# An antibody Fv against a bacterial STAS domain protein

The surface covered by this antibody Fv, on a bacterial STAS domain-containing protein, was largely helical, with a few loop residues alongside. It presented a tyrosine and several aliphatic side chains, bordered by polar and charged groups. All structures and binding outcomes described here were computed, and none came from an experiment.

Target sequence: MGYPYVLRAGGPLQVSTVHPAQRVIRAPAVLGLPTREEFRHAANELMDEMAEGNGQLVVDLSETREVDSSGLNVLVMIHRHASDRRQAVVLRGVGPQLEYLLVLTKLDDLFAFEPGVPTPPRG

Starting Fv: VH: EVQLVESGGGLVQPGGSLRLSCAASEFMTDNDQFSWVRQAPGKGLEWVSVILRKGRTYYADSVKGRFTISRDNSKNTLYLQMNSLRAEDTGVYYCAREDMGALDYWGQGTLVTVSS VL: DIQMTQSPSSLSASVGDRVTITCQASQDISTFLNWYQQKPGKAPKLLIFDATSLQTGVPSRFSASGSGTDFTFTISSLQPEDIATYYCHQYRTERTTFGQGTRLEIK

This is the structural model for those sequences.
């Protein structure tokens, strides 16, 4: 049960899949105390742009090299905000160190995961 | 209260193989986490390997490619398969339960001696 | 890999003394640090987890503090049964490491 369907009453049915709303935020190279408040605020704003009960926030960690306990707490706070809005959080491009910590601390169950996708350079 | 009992240690020649077992007193599930830690005679503790939730495994560089951690939940047993053994692998091998990074229950250890 | 350096390497104190052992990480490990006690001929025993939290059943004379790179372990009033080697242990990374140990003896 991944996507909503649009159905027509009274005629031949055309079943289609409508993808949920999605926003993507890129996490900093170091997710921790110096960066956590700005990052959390930006993530919350993106979630607030999507309707309650629908949508997902993709947190792109492909360029994140370090996450400390403060950074883990920010991810928990983002999850809580999404939960309050009945939205989902997907972690993209989780590196080995963060994957280890998430599994170790049982925080991995709070999120969906997807592989990293290289983003085009700014140029 | 979790009790862990290691077995399978012994004397083995360099290049040989040995499989260690660690029997747990409580049912194992895929959510349980376990480590192997070794201690050379008269030396400190050295982490060897961990199996985390959902079957994630990690190894110390000194054993990667030679050792394999695994478990059989139906037998409540953790294993360490050790291949291509070297003299520097000699020591007491402990299994320990890992809870959020802490090794809160340890077995008594089993001695592995790698010598000609 | 993250190196964990304990000070002192060995220490001798009298019953009732306050004992302090330090552990320094080669890089920031936040609070991802544990303390273990190993008595001669025995397996290690967890005393402190998450840098400061006392494991269940461990006497209140044991305590610890610190975050980042500098950590302190304290026995407030040394008892005869505290003869052991003490290890710090970082788990910030999957390649976890122990300090070299501090051997504690009683005069």
């Amino acid at each position: 049960m991944g996507y909503p369907y649009v159905l027509r009453a009274g005629g031949p049915l055309q079943v289609s899949t409508v993808h949920p709303a999605q926003r993507v935020i890129r996490a900093p190279a170091v997710l921790g105390l110096p960066t956590r408040e700005e990052f959390r605020h930006a993530a919350n704003e993106l979630m607030d742009e999507m309707a309650e009960g629908n949508g997902q926030l993709v947190v792109d960690l492909s360029e994140t090299r370090e996450v400390d306990s403060s950074g883990l707490n920010v991810l928990v706070m983002i999850h809580r905000h999404a939960s309050d809005r009945r939205q989902a959080v997907v972690l993209r491009g989780v590196g080995p160190q963060l994957e280890y910590l998430l599994v170790l601390t049982k925080l991995d169950d709070l999120f969906a995961f997807e592989p990293g996708v290289p983003t085009p350079p700014r140029g | 209260e979790v009790q862990l009992v290691e077995s399978g240690g012994g004397l083995v020649q360099p290049g040989g193989s040995l499989r260690l077992s660690c029997a747990a007193s409580e049912f194992m599930t895929d959510n349980d986490q376990f480590s192997w830690v070794r201690q050379a005679p008269g030396k400190g503790l050295e982490w060897v390997s961990v199996i985390l939730r959902k079957g994630r495994t990690y190894y110390a560089d000194s054993v990667k490619g030679r050792f394999t951690i695994s478990r059989d939940n139906s037998k409540n047993t953790l294993y360490l398969q050790m291949n291509s053994l070297r003299a520097e692998d000699t020591g007491v091998y402990y299994c320990a339960r890992e809870d959020m990074g802490a090794l809160d229950y340890w077995g008594q250890g089993t001695l592995v001696t790698v010598s000609s | 890999d993250i190196q964990m350096t304990q000070s002192p390497s060995s220490l001798s104190a009298s019953v009732g003394d306050r004992v302090t052992i330090t552990c320094q990480a080669s890089q920031d490990i936040s609070t991802f640090l544990n303390w273990y006690q190993q008595k001669p001929g025995k397996a290690p025993k967890l005393l402190i987890f998450d840098a400061t939290s006392l494991q269940t059943g461990v006497p209140s004379r044991f305590s610890a503090s610190g975050s980042g790179t500098d950590f302190t372990f304290t026995i407030s009033s040394l008892q005869p049964e505290d003869i052991a080697t003490y290890y710090c242990h970082q788990y910030r990374t999957e390649r976890t490491t122990f300090g070299q140990g501090t051997r504690l003896e009683i005069k």

Residues are numbered sequentially along each chain, not by an antibody numbering scheme. Binder residues are marked HC (heavy chain) or LC (light chain), and unmarked residues belong to the target. Each mutant was built on, and compared with, the best design up to that point, called the reference.

## Tyr100 and the rim around Lys106

The predicted consequence of LC E94P was stronger binding. This CDR-L3 position rested against Tyr100 as either glutamate or proline, while HC Leu52 lost its contact with Val103, so the contacts did not explain the gain. Proline may have helped by stiffening the loop or by removing a charge beside an aromatic ring. This mutant became the reference.

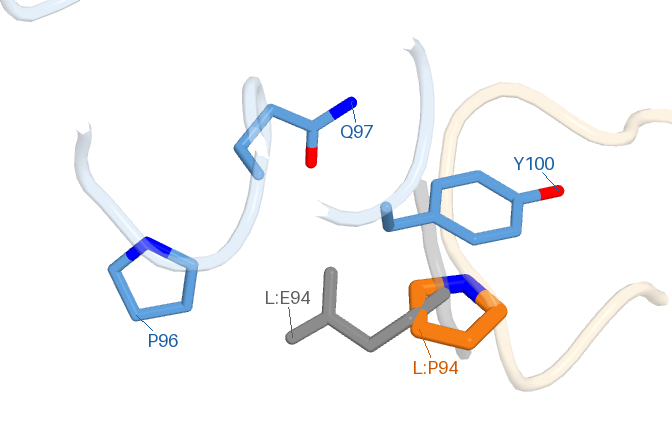
LC E94P is shown near Pro96, Gln97 and Tyr100, with the old side chain in gray, the new one in orange and target residues in blue. Each close-up shows one of several predicted models, with close polar atoms joined by dashes; the discussion ignores those that don't recur across predictions.

For the mutant combining HC N31K and HC G101R, predicted affinity was far lower than for the reference. In CDR-H1, HC Asn31 had only grazed Lys106, whereas the lysine hydrogen-bonded to it through its own backbone. In CDR-H3, HC Gly101 had lain just within reach of Leu104; the arginine pressed against that residue and hydrogen-bonded to Tyr100, while LC Phe32 lost Ser69. The added contacts may have been outweighed by crowding where a glycine had been, or by positive charge near Lys106. Neither substitution was kept.

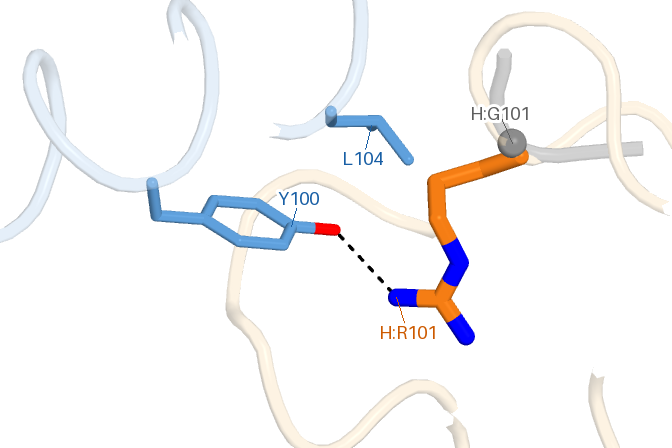
HC G101R is shown with Tyr100 and Leu104.

It seemed from the modelling that the HC N31I, HC R56K mutant bound less strongly than the reference. HC Ile31, like the asparagine, hardly reached Lys106. In CDR-H2, HC Arg56 had formed a salt bridge with Glu99 and lain against both Glu99 and Val103; lysine retained only the salt bridge. That lost packing may have mattered, although HC Leu52 and HC Tyr58 gained contacts with Val103 and Tyr100, respectively, and the isoleucine could equally have been responsible. The pair was dropped.

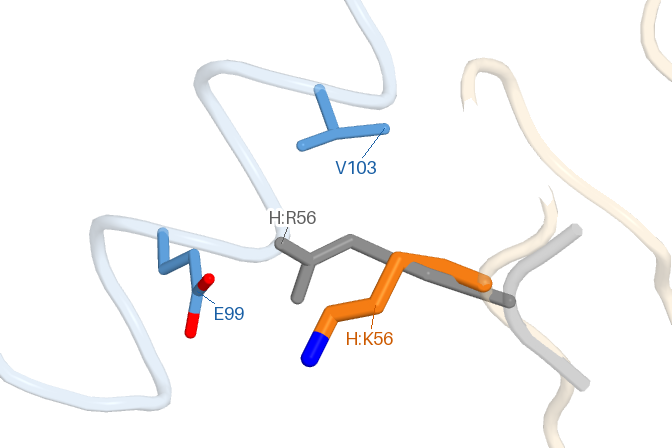
HC R56K is shown beside Glu99 and Val103.

With HC R53Y and LC Y91W, the binder was expected to bind far less avidly. HC Arg53, in CDR-H2, had hydrogen-bonded to the Val103 backbone, leaned on Lys106 and formed salt bridges with Asp108 and Asp109. Tyrosine kept the Lys106 contact and hydrogen-bonded to Asp109, but its neutral side chain could not pair charges with the aspartates. In CDR-L3, LC Trp91 preserved the tyrosine's backbone hydrogen bond to Tyr100 and its contact with Leu104, and added Leu101. The missing salt bridges were a plausible cause, though the larger ring could also have contributed. The reference stood.

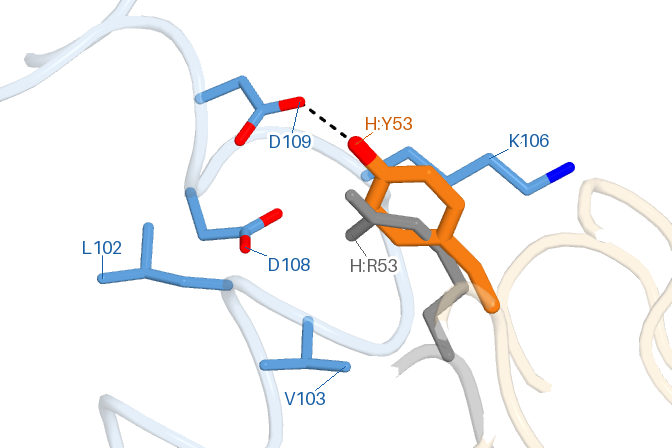
HC R53Y is shown among Leu102, Val103, Lys106, Asp108 and Asp109.

HC N31Y, made alone, weakened predicted binding. It exchanged a glancing contact with Lys106 for an equally faint one with Asp109. HC Arg53 now lay against Val103 but lost its hydrogen bond to that residue's backbone, suggesting that a change at HC position 31 could disturb CDR-H2. The asparagine stayed, every replacement tried there having appeared in a poorer mutant.

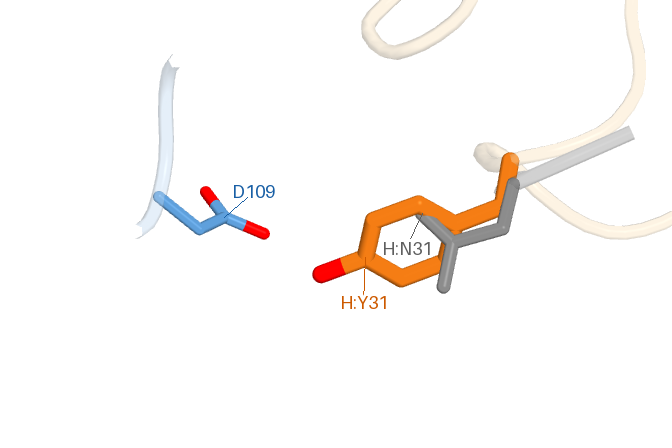
HC N31Y is shown near Asp109.

## The helix from Gln97 to Val103

The LC T93V mutant had a computed affinity similar to that of the reference. LC Thr93 had hydrogen-bonded to Tyr100 through its backbone, whereas the similarly shaped valine merely brushed that residue. HC Leu52 regained Val103. Either these changes offset each other or the hydrogen bond contributed little, and threonine was retained.

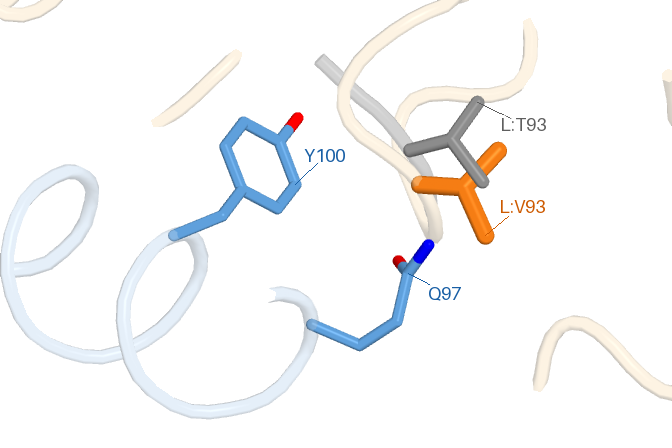
LC T93V is shown with Gln97 and Tyr100.

The HC R56E, LC R92E mutant appeared, in the predictions, to bind less strongly than the reference. HC Glu56 made no stable contact with the target, giving up the arginine's packing and salt bridge, and its charge was probably unwelcome near Glu99. In CDR-L3, LC Arg92 had hydrogen-bonded to Gln97 through its backbone, and the glutamate also hydrogen-bonded to that residue. The clearer loss was therefore on the HC side, but the two charge reversals were not separated. Both were discarded.

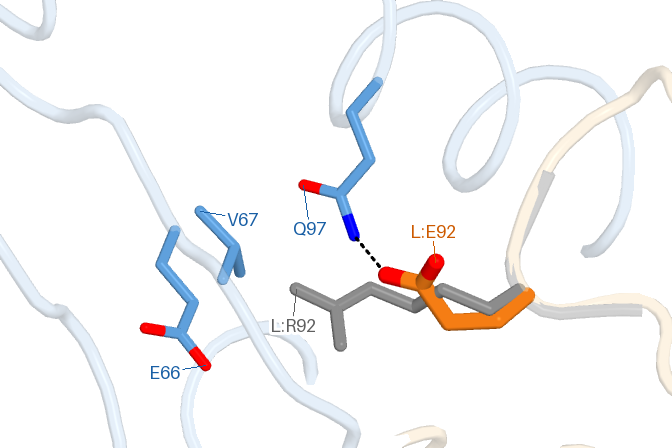
LC R92E is shown with Glu66, Val67 and Gln97.

With HC R56L and LC R92Y, the binder was predicted to bind more avidly. HC Leu56 gave up the Glu99 salt bridge but stayed against Val103, a good nonpolar match. LC Tyr92 kept the backbone hydrogen bond to Gln97, settled against Gln97 and Leu101, and hydrogen-bonded to the Val67 backbone. HC Tyr58 also gained contact with Tyr100. Either substitution could have driven the gain, but the salt bridge was evidently dispensable in this combination. The double mutant became the reference.

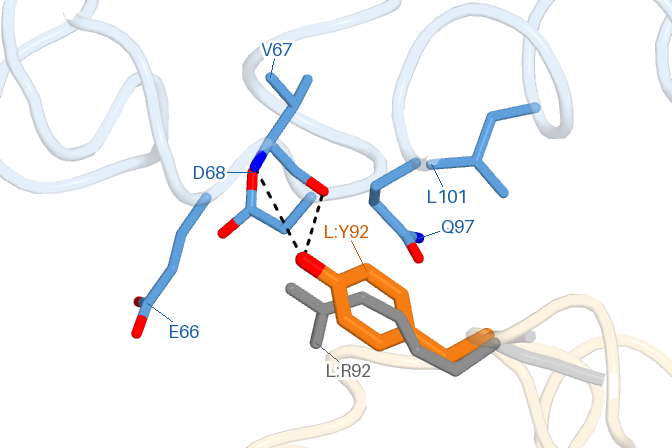
LC R92Y is shown among Glu66, Val67, Asp68, Gln97 and Leu101.

## Around Leu104 and the neighbouring aspartates

The modelled consequence of HC M100K was essentially unchanged binding. The CDR-H3 methionine had rested on Thr105, while lysine only skimmed Leu104 and Thr105. That packing apparently contributed little, and the methionine was left in place.

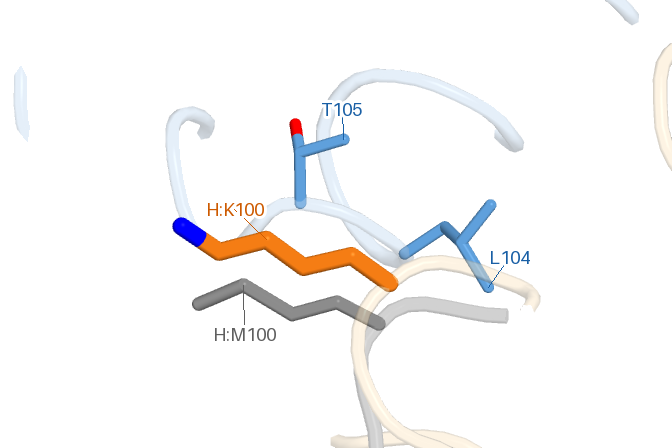
HC M100K is shown beside Leu104 and Thr105.

For HC R53Y paired with LC F32Y, predicted affinity fell far below that of the reference. HC Tyr53 contacted Val103, Lys106 and Asp108 and hydrogen-bonded to both aspartates, but again lacked the arginine's salt bridges and its bond to the Val103 backbone. In CDR-L1, LC Phe32 had touched Asp68, Ser69, Leu72 and Leu101; tyrosine lost Leu72 and gained a hydrogen bond to the Ser69 backbone. LC Tyr92 also let go of Val67 and Leu101. Although HC R53Y was never tested alone, large losses with different partners suggested that neutral hydrogen bonds could not replace charge pairing here. Neither change was adopted.

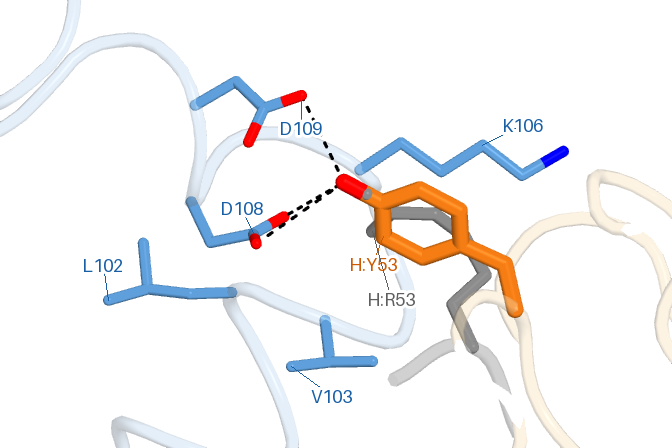
HC R53Y is shown with Leu102, Val103, Lys106, Asp108 and Asp109.

In the models, the LC Y91F mutant seemed to bind about as strongly as the reference. Phenylalanine preserved both the backbone hydrogen bond to Tyr100 and the contact with Leu104, so the tyrosine hydroxyl appeared unnecessary. The reference was unchanged.

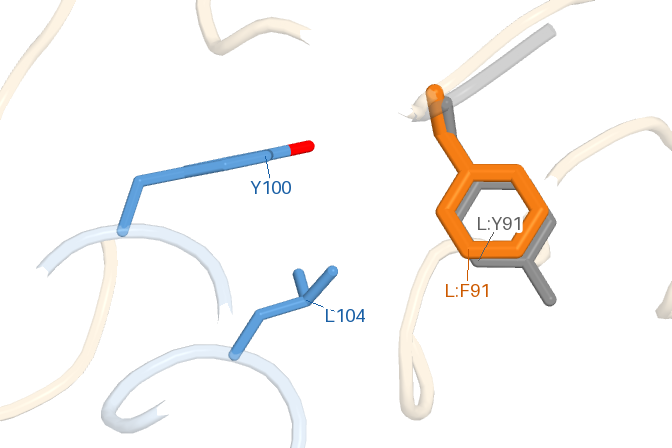
LC Y91F is shown with Tyr100 and Leu104.

With HC Q33M and HC L52R, the binder was expected to bind less avidly. In CDR-H1, methionine turned the glutamine's faint contacts with Val103 and Leu104 into firmer packing against Leu104. In CDR-H2, arginine kept the leucine's contact with Tyr100 but traded Val103 for Leu104. HC Tyr58 lost Tyr100, and LC Tyr92 lost Leu101. A charge on this largely nonpolar surface may have been costly, though the methionine could not be ruled out. Both were set aside.

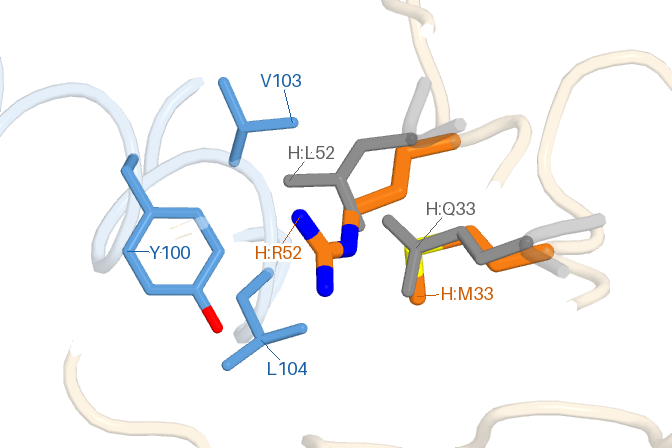
HC L52R and HC Q33M are shown with Tyr100, Val103 and Leu104.

## The CDR3 loops near Gln97 and Leu104

Together, HC E98N and LC Y92L strengthened predicted binding. HC position 98, in CDR-H3, made only marginal contact with Leu104 before and after. LC Leu92 kept the backbone hydrogen bond to Gln97 and shed the tyrosine's other contacts, so the gain was not explained at either site. Elsewhere, HC Gln33 and HC Leu52 closed in on Leu104, with the glutamine hydrogen-bonding to its backbone. Removing the nearby charge may have allowed this closer fit, but neither substitution was isolated. This mutant became the reference.

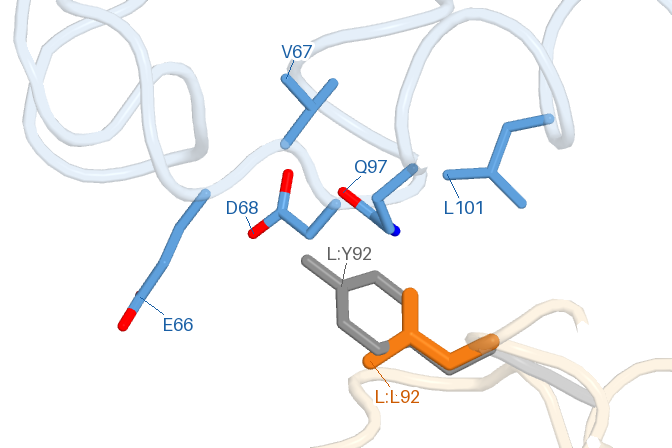
LC Y92L is shown among Glu66, Val67, Asp68, Gln97 and Leu101.

For the LC P94I mutant, computed affinity was similar to that of the reference. Isoleucine kept the proline's contact with Tyr100, reached Pro96 and Gln97, and formed a backbone hydrogen bond to Gln97. HC Met100 gained Lys106, while LC Thr31 lost a hydrogen bond to Ser69. The wider footprint brought no clear benefit, and proline stayed. Isoleucine's comparable result suggested that removing the original glutamate had mattered more than proline's rigidity.

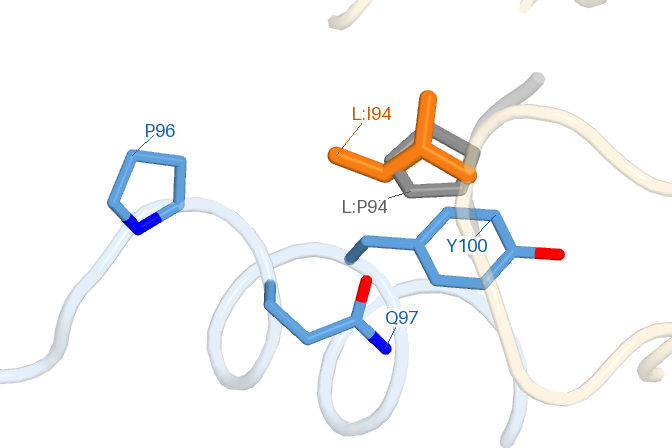
LC P94I is shown with Pro96, Gln97 and Tyr100.

## What the target wanted from a binder

The best design carried HC R56L, HC E98N, LC R92L and LC E94P. It was predicted to bind far better than the starting Fv, with moderate confidence in the modelled interface.

Final Fv: VH: EVQLVESGGGLVQPGGSLRLSCAASEFMTDNDQFSWVRQAPGKGLEWVSVILRKGLTYYADSVKGRFTISRDNSKNTLYLQMNSLRAEDTGVYYCARNDMGALDYWGQGTLVTVSS VL: DIQMTQSPSSLSASVGDRVTITCQASQDISTFLNWYQQKPGKAPKLLIFDATSLQTGVPSRFSASGSGTDFTFTISSLQPEDIATYYCHQYLTPRTTFGQGTRLEIK

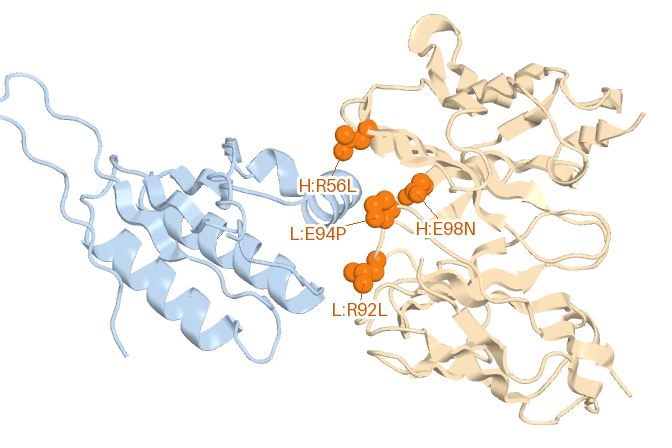
The final complex is shown with the target in pale blue, the binder in pale orange and the side chains that differ from the start as orange spheres.

The predictions favored uncharged, mostly nonpolar side chains around Tyr100, Val103 and Leu104: leucines at HC 52 and 56, tyrosine at HC 58, tyrosine or phenylalanine at LC 91, and proline or isoleucine at LC 94. HC Gln33 added a hydrogen bond to the Leu104 backbone, and the CDR-L3 backbone engaged Gln97 and Tyr100, with leucine sufficient at LC 92. At the edges, the favored design paired HC Arg53 and HC Lys54 with Asp108 and Asp109, and placed LC Phe32 against Asp68, Ser69, Leu72 and Leu101. LC 93 and HC 100 tolerated the alternatives tried.

The predictions argued against replacing HC Arg53 with tyrosine, enlarging HC Asn31, putting an acid opposite Glu99, or introducing arginine at HC 52 or 101, although only HC N31Y was tested alone. Overall, they favored a neutral centre and positive charge facing the aspartates, and did not reliably reward extra contacts.